The target is an Activator of Hsp90 ATPase homologue 1/2-like C-terminal domain-containing protein from Flavobacteriales: MVRIIFFALLLIGCGTTETEYSVQSEASDNKLETAVRENDDRFVNESQSIAASPIEVWEVVTSAAHAKELGAEFDKGSFIESDWKLGSPVHFKYEPNKTVSTGTITQLRESEFIQVDYDFQGVAYTEQWSIQPSETGSRIAIYAGPYTAQLEAQKVVWNNYLLKVKEIAER

The starting binder is a nanobody (VHH): QVQLQESGGGLVQAGGSLRLSCAASGNTYIIPMMGWYRQAPGKEREFVAAIGFSGNTYYADSVKGRFTISRDNAKNTVYLQMNSLKPEDTAVYYCASFIGPYWGQGTQVTVSS

The predicted pose of the binder on its target:
């Protein structure tokens, strides 16, 4: 089983206290260890089991053909546009072609992991997709934030997104 | 940065109605999701309702069927229509964007029995 460590806690530089994070040392090759083990209530952390391979799930989340269907789970007419390569932009848009924000793909491991970093007018925001093989296919997880408000609504929209990914991937 | 201003609070009898408004201004006019939180004395702030730019709505279970959120994108304004108010709805109501430190100053809603 491949374990994916979330790096969305970009504030981990504040004096690691050698607590659970440091003592438990997972893969020590400069992986980011947070100084705080506490759940960050500002982040969505949702997951979904999917009866499809990691490659099939990857294809759904990175395909232009599905972008508008997936985006509709967030808001009508919204979608993400990208070529899904490391360092490439990710454009968050509304139809017909209004860009709201542009992020950058800062980490990408095919069929395993995507990180997109946004700057919403001076406010840092991160979205991560993690895909792991499982006995029944795959498990996809979303780690997104920080949200300063509307976290509960964001959990709903991300879970609807994950259910749509499942629906498409299991056809 | 984005500035948020709530209005429309007040004192109302149980079973009554109020309509809150939140006007947004500042350096961006597209805020994908906006909504309302409330905080009663001695309690943590809790989610009430949210609305996406194109009109998708989300509600806390405690307010479903009684509260309606809407938005007017031309005015950058979000509304909360609160019907069938209960004493338990008494709180300061805050408007907020989903990202950033964009909170209003709050408007008091008091529901008397």

Residues are numbered sequentially along each chain, with no antibody numbering scheme. All structures and outcomes here come from computation, and none is measured.

The site on the target includes a loop from P146 to Q150, the helix after it (L151 to V157), and a hydrophobic patch formed by F120, V123, Y125 and Y147, with Q121 nearby. It extends to the strand residues F92, Y94, K98 and V100 and to a loop carrying D75 and K76.

In the starting design, the binder's CDR1 rests I30 and P32 on those strand residues. CDR2 hydrogen bonds to the D75 loop through F53 and S54 and lays Y58 on the helix. CDR3 sets I99 on the hydrophobic patch and uses its backbone to hydrogen bond with the target's T148 and Q150. The framework contributes Y37, F47 and W103. Each round is compared with the baseline, the best design up to that point.

## Round 1: positions 56 and 101

N56->S in CDR2 and P101->Q in CDR3 together score far above the starting design. Binder N56 only grazes the target's D75 and K76, whereas the shorter serine hydrogen bonds to D75. Binder P101 has little contact with the target's V123 and T148, while glutamine lies against V123 and hydrogen bonds to Q121.

The pose shifts as well. The backbones of binder S97 and I99 gain hydrogen bonds to the target's Q150 and T148, respectively, although binder Y37, F98 and W103 each give up some packing. Replacing proline frees a backbone NH and loosens the chain, which may help CDR3 settle along the target's loop, but the gain cannot be assigned to either change alone. Both enter the baseline.

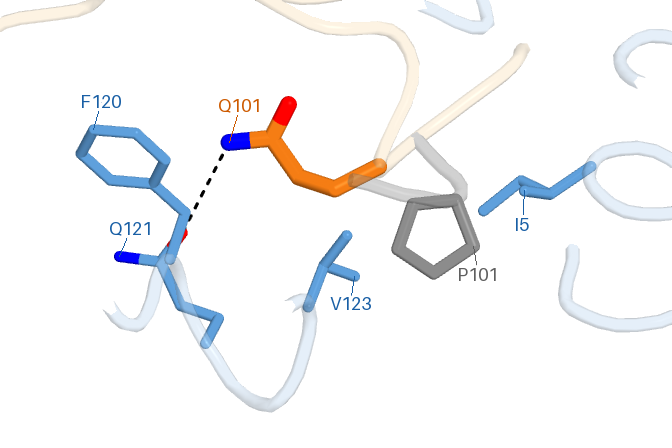
P101->Q near the target's F120, Q121 and V123, with the old binder laid onto the new pose, the old side chain gray, the new one orange and target residues blue. Dashes in these pictures mark polar contacts in a single prediction; the text counts only contacts that most of the models share.

## Round 2: positions 54 and 100

With S54->D and G100->I, the design scores far below the baseline. No reliable pose emerges, so only the old contacts can guide an explanation. Binder S54 sits against the target's K76 and hydrogen bonds to both D75 and K76; an aspartate would bring negative charge close to D75. Binder G100 hydrogen bonds through its backbone to the target's T148, where a branched side chain may not fit. Either could be responsible, and neither is kept.

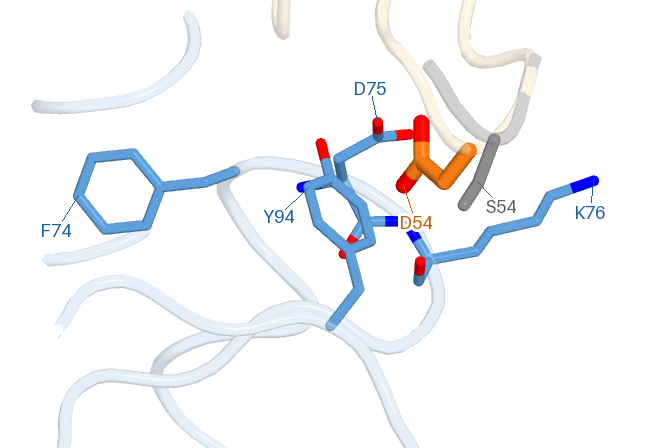
S54->D by the target's D75, K76 and Y94, with the variant laid onto the earlier design's pose.

## Round 3: positions 98 and 101

The pair F98->E and Q101->F scores far below the baseline. Binder F98 packs against the target's F120, but glutamate only brushes its neighbors, among them Y147 and Q154. At binder position 101, phenylalanine finds no lasting contact to replace those glutamine makes with the target's Q121 and V123. The pose moves, and binder Y37 loses its hydrogen bond to the target's E152. A charge beside a hydrophobic patch is a plausible cost, though the loss at 101 may matter too. The baseline stays.

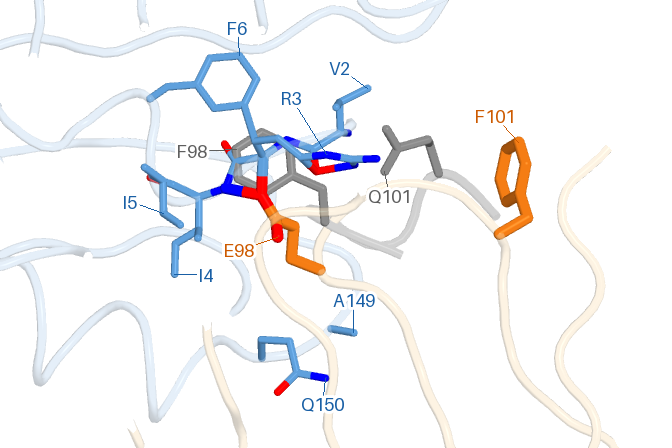
F98->E and Q101->F, with the target's V2 to F6, A149 and Q150.

## Round 4: positions 52 and 53

G52->L with F53->Y scores below the baseline. Leucine presses on the target's D75, which the binder's glycine hardly reaches. Tyrosine keeps the ring contact with the target's Y94 but lacks the backbone hydrogen bond that F53 makes to D75. In the shifted pose, binder S54 gains a bond to D75 and loses its bond to the K76 backbone, while binder Y37 and F47 lose their hold on the target's E152. Added bulk in CDR2 may be pushing the binder out of position. Both changes are dropped.

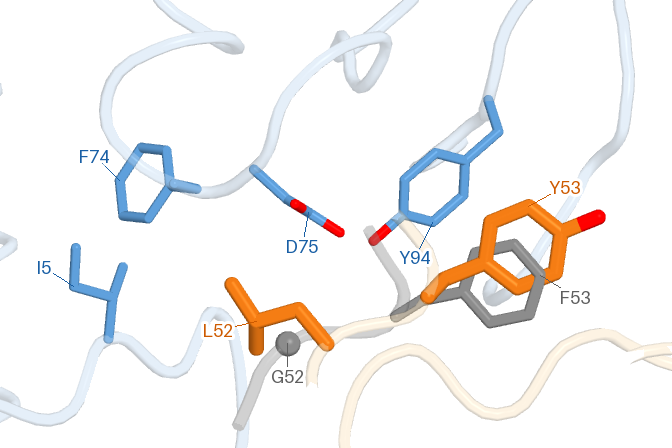
G52->L and F53->Y near the target's F74, D75 and Y94.

## Round 5: position 100

On its own, G100->R scores far below the baseline. The model cannot place this variant with confidence, and here a single change accounts for it. Binder G100 offers its backbone to the target's T148, and glycine can fit spaces and adopt angles that other residues cannot. Arginine and the isoleucine of round 2 differ in chemistry, yet both appear in designs without a dependable pose, which suggests the position has little tolerance for a sizable side chain. Glycine stays.

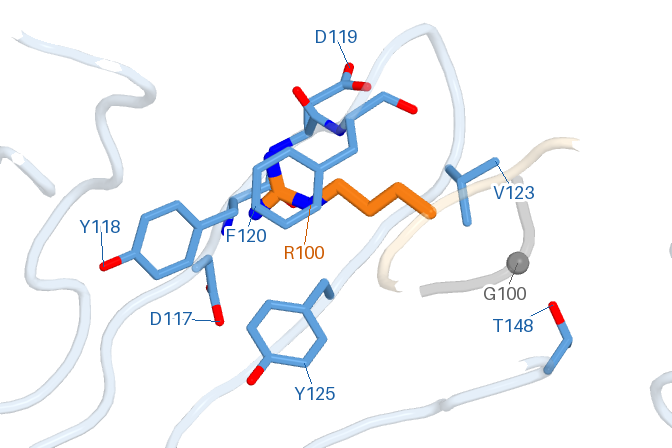
G100->R among the target's D119, F120, V123, Y125 and T148, with the variant laid onto the earlier design's pose.

## Round 6: positions 54 and 99

Combining S54->Y and I99->W gives a design that scores far below the baseline. Again the pose is too uncertain to read. In the baseline, binder I99 nestles among the target's F120, V123, Y125 and Y147 while its backbone pairs with T148 and A149. Tryptophan may be too large to allow both, and tyrosine at binder position 54 could crowd the target's D75 loop. The two effects cannot be separated, and neither change is retained.

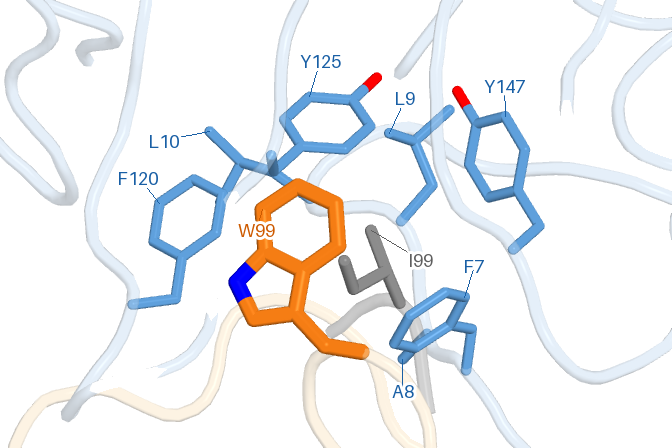
I99->W with the target's F120, Y125, Y147 and F7 to L10.

## Round 7: positions 53 and 97

F53->W plus S97->D scores about level with the baseline. Tryptophan does what binder F53 does, resting on the target's Y94 and bonding to D75 through its backbone, so there seems to be room for a larger ring. Aspartate only skims the target's Q150, without the backbone hydrogen bond of binder S97. Elsewhere, gains and losses are mixed: binder F47 picks up the target's A153 as binder M33 lets it go, and binder Y37 adds packing on Q150 but loses its bond to E152. The baseline is unchanged.

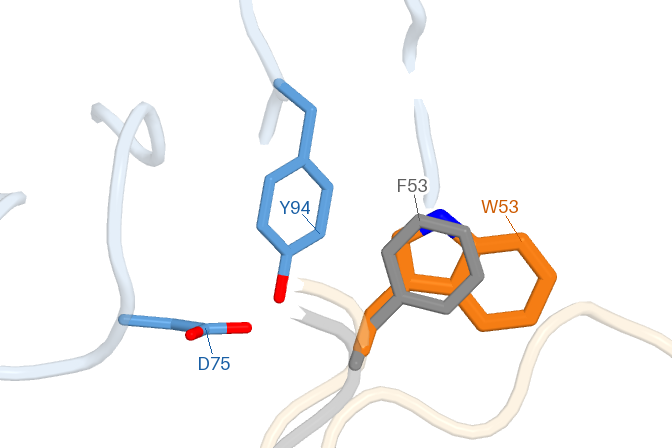
F53->W beside the target's D75 and Y94.

## Round 8: positions 29 and 97

The design carrying Y29->D and S97->G scores above the baseline. The contacts do not explain why. Binder position 29 has no consistent contact with the target before or after, glycine gives up the serine's backbone hydrogen bond to the target's Q150, and binder Q101 loses its bond to the target's Q121. Glycine may let CDR3 bend more comfortably, but that is conjecture, and the two changes are not tested apart. Both are carried forward.

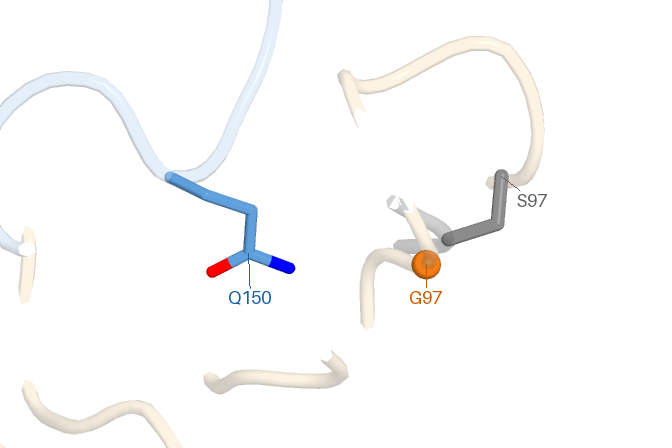
S97->G next to the target's Q150.

## Round 9: position 29

D29->F, made alone, scores above the baseline. Neither residue at this CDR1 position holds a stable contact with the target, so the interface offers no direct reason. An indirect effect on loop shape, or the removal of a charge, is possible. F29 joins the baseline.

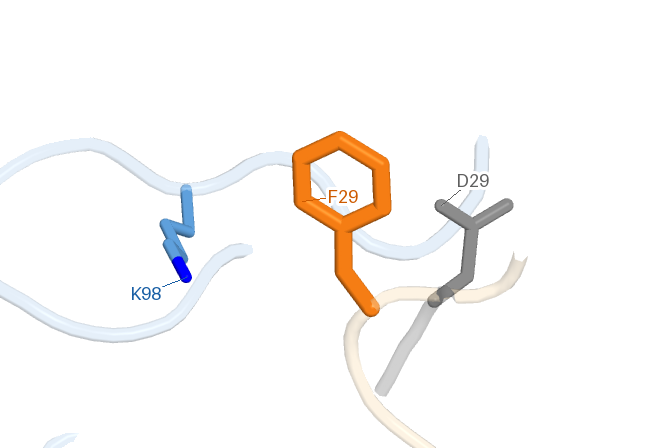
D29->F with the target's K98.

## Round 10: positions 58 and 102

Together, Y58->I and Y102->N score below the baseline. Binder Y58 spans A153, V156 and V157 on the target's helix, while the shorter isoleucine misses V157. Binder Y102 hydrogen bonds to the target's Q121 in the current baseline, and asparagine makes no lasting contact. The pose shifts, with binder I30 leaving the target's Y94 and binder M33 leaving A153. Both changes shorten a side chain that reaches the target, so either may contribute. The tyrosines stay.

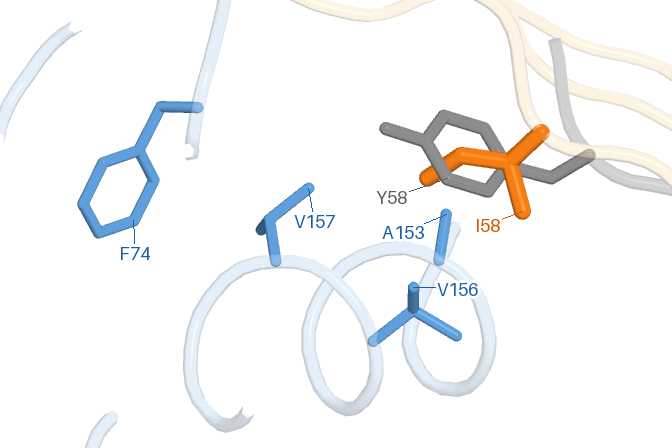
Y58->I by the target's A153, V156 and V157.

## Round 11: position 99

The single change I99->L scores below the baseline. Leucine still lies on the target's F120, Y125 and Y147 and even adds V123, but the backbone pairing with A149 disappears. Binder Y37 and F47 also lose contact with the target's E152, though they gain packing on Q150 and A153. Isoleucine branches close to the backbone and favors an extended chain, which may suit pairing with the target's loop. It is kept.

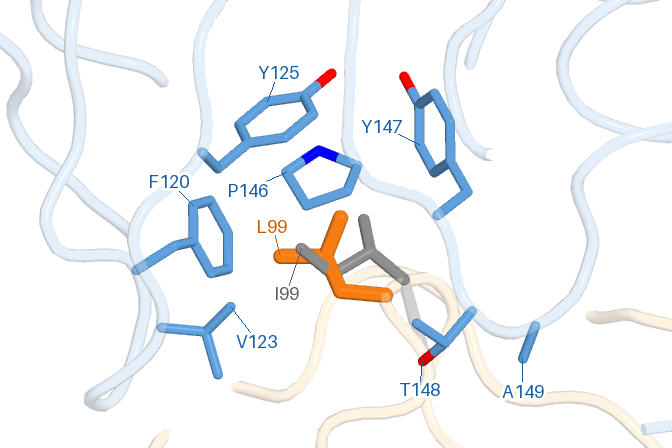
I99->L among the target's F120, V123, Y125 and P146 to A149.

## Round 12: positions 56 and 99

Pairing S56->N with I99->L scores below the baseline. By now binder S56 only grazes the target's D75, and the restored asparagine merely brushes the stretch from A72 to K76. Leucine again adds the target's V123 and loses the backbone bond to A149, and binder G100 loses its bond to T148. The outcome resembles that of leucine alone, so it says little about position 56. Neither change is adopted.

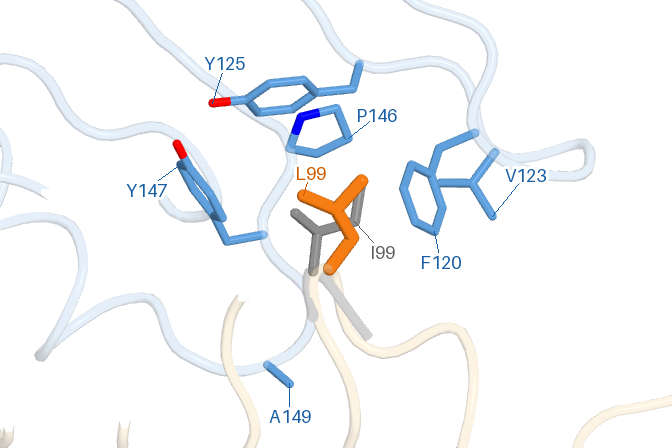
I99->L with the target's F120, V123, Y125, Y147 and A149.

## Round 13: position 58

Y58->L by itself scores below the baseline. Like isoleucine in round 10, leucine covers the target's A153 and V156 but falls short of V157, and binder I30 again comes off the target's Y94. New packing by binder Y37 on the target's Q150 and binder S56 on D75 does not make up for this. Both aliphatic variants suggest that the helix is better served by the reach and flat face of tyrosine, which remains.

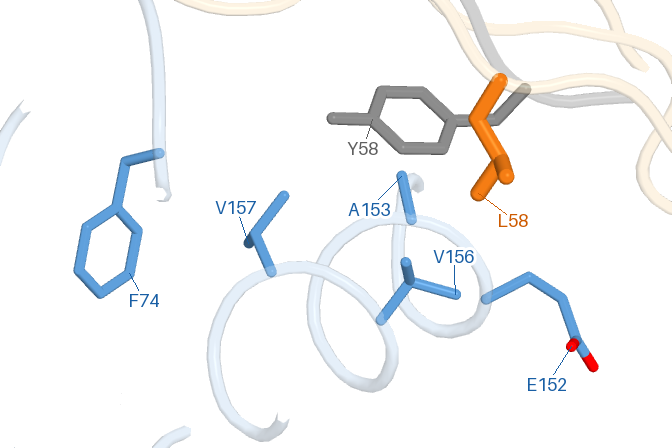
Y58->L against the target's E152, A153, V156 and V157.

## Round 14: positions 97 and 99

G97->S alongside I99->L scores far below the baseline. The returning serine makes only faint contact with the target's A149 and Q150, without its earlier hydrogen bond. Leucine keeps the hydrophobic contacts but once more lacks the backbone bond to the target's A149. Binder I30, P32 and M33 lose packing on the target's Y94, F92 and Q150, respectively, while CDR2 gains some contact. The drop is larger than with leucine alone, which points to a benefit from glycine at 97, at least alongside L99. The baseline holds.

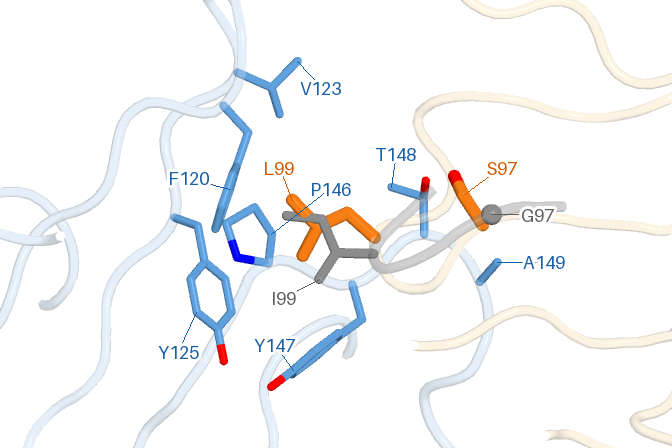
G97->S and I99->L, with the target's F120, Y125 and P146 to A149.

## Round 15: positions 53 and 101

With F53->Y and Q101->I, the design scores far below the baseline. Tyrosine preserves the binder's contacts with the target's D75 and Y94. Isoleucine packs against the target's F120, which binder Q101 only brushes, but the pose shifts: binder I99 loses the target's Y125, and both F98 and I99 now touch the target's L9. A hydrophobic residue at 101 may disturb the seating of CDR3, as phenylalanine may in round 3, though neither is tested alone. Both changes are discarded.

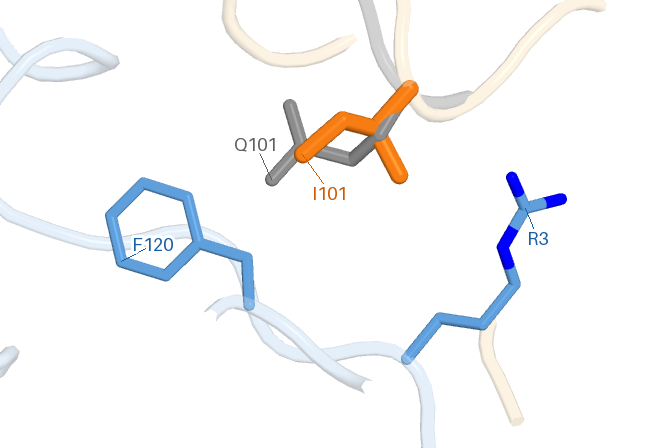
Q101->I near the target's R3 and F120, with the old binder laid onto the new pose.

## The best design

The best design is the one from round 9, carrying Y29->F, N56->S, S97->G and P101->Q relative to the start. It scores far above the starting design, and its interface is predicted with confidence.

Its sequence is: QVQLQESGGGLVQAGGSLRLSCAASGNTFIIPMMGWYRQAPGKEREFVAAIGFSGSTYYADSVKGRFTISRDNAKNTVYLQMNSLKPEDTAVYYCAGFIGQYWGQGTQVTVSS

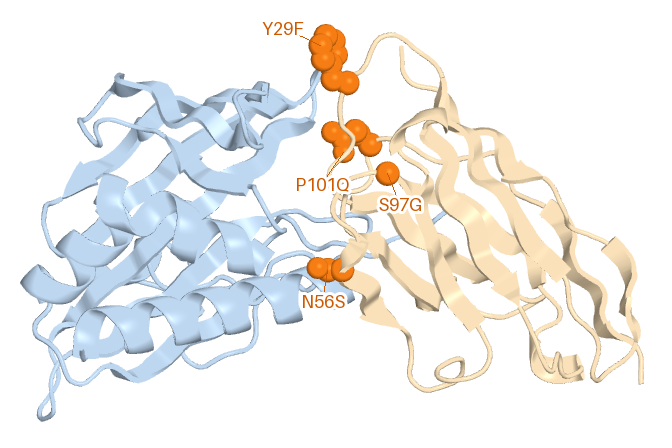
The whole final complex, with the target pale blue, the binder pale orange and the side chains that differ from the start as orange spheres.

## What this target wants

The predictions favor a CDR3 whose backbone hydrogen bonds along the target's T148 to Q150 while its side chains cover the hydrophobic patch. On the binder, that means isoleucine at 99 against the target's F120, Y125 and Y147, glycine at 100, and probably phenylalanine at 98. Glycine at 97, glutamine at 101 and serine at 56 are favored on evidence from paired changes, and phenylalanine is preferred to aspartate at 29 for reasons the contacts do not show.

Around this core, the predictions favor binder Y58 reaching along the target's helix to V157, an aromatic ring at 53 on the target's Y94, and a small serine at 54 against D75 and K76. Binder Y102 bonds to the target's Q121. Binder I30, P32, M33, Y37, F47 and W103 complete the modelled interface but are never varied.

The clearest things to avoid are arginine at binder position 100, leucine at 99 and leucine at 58. Bulk at 52, 54 or 99, acidic residues at 54 or 98, isoleucine at 58 or 100, asparagine at 102 and hydrophobic replacements for Q101 also appear in lower-scoring designs, though always with a second change.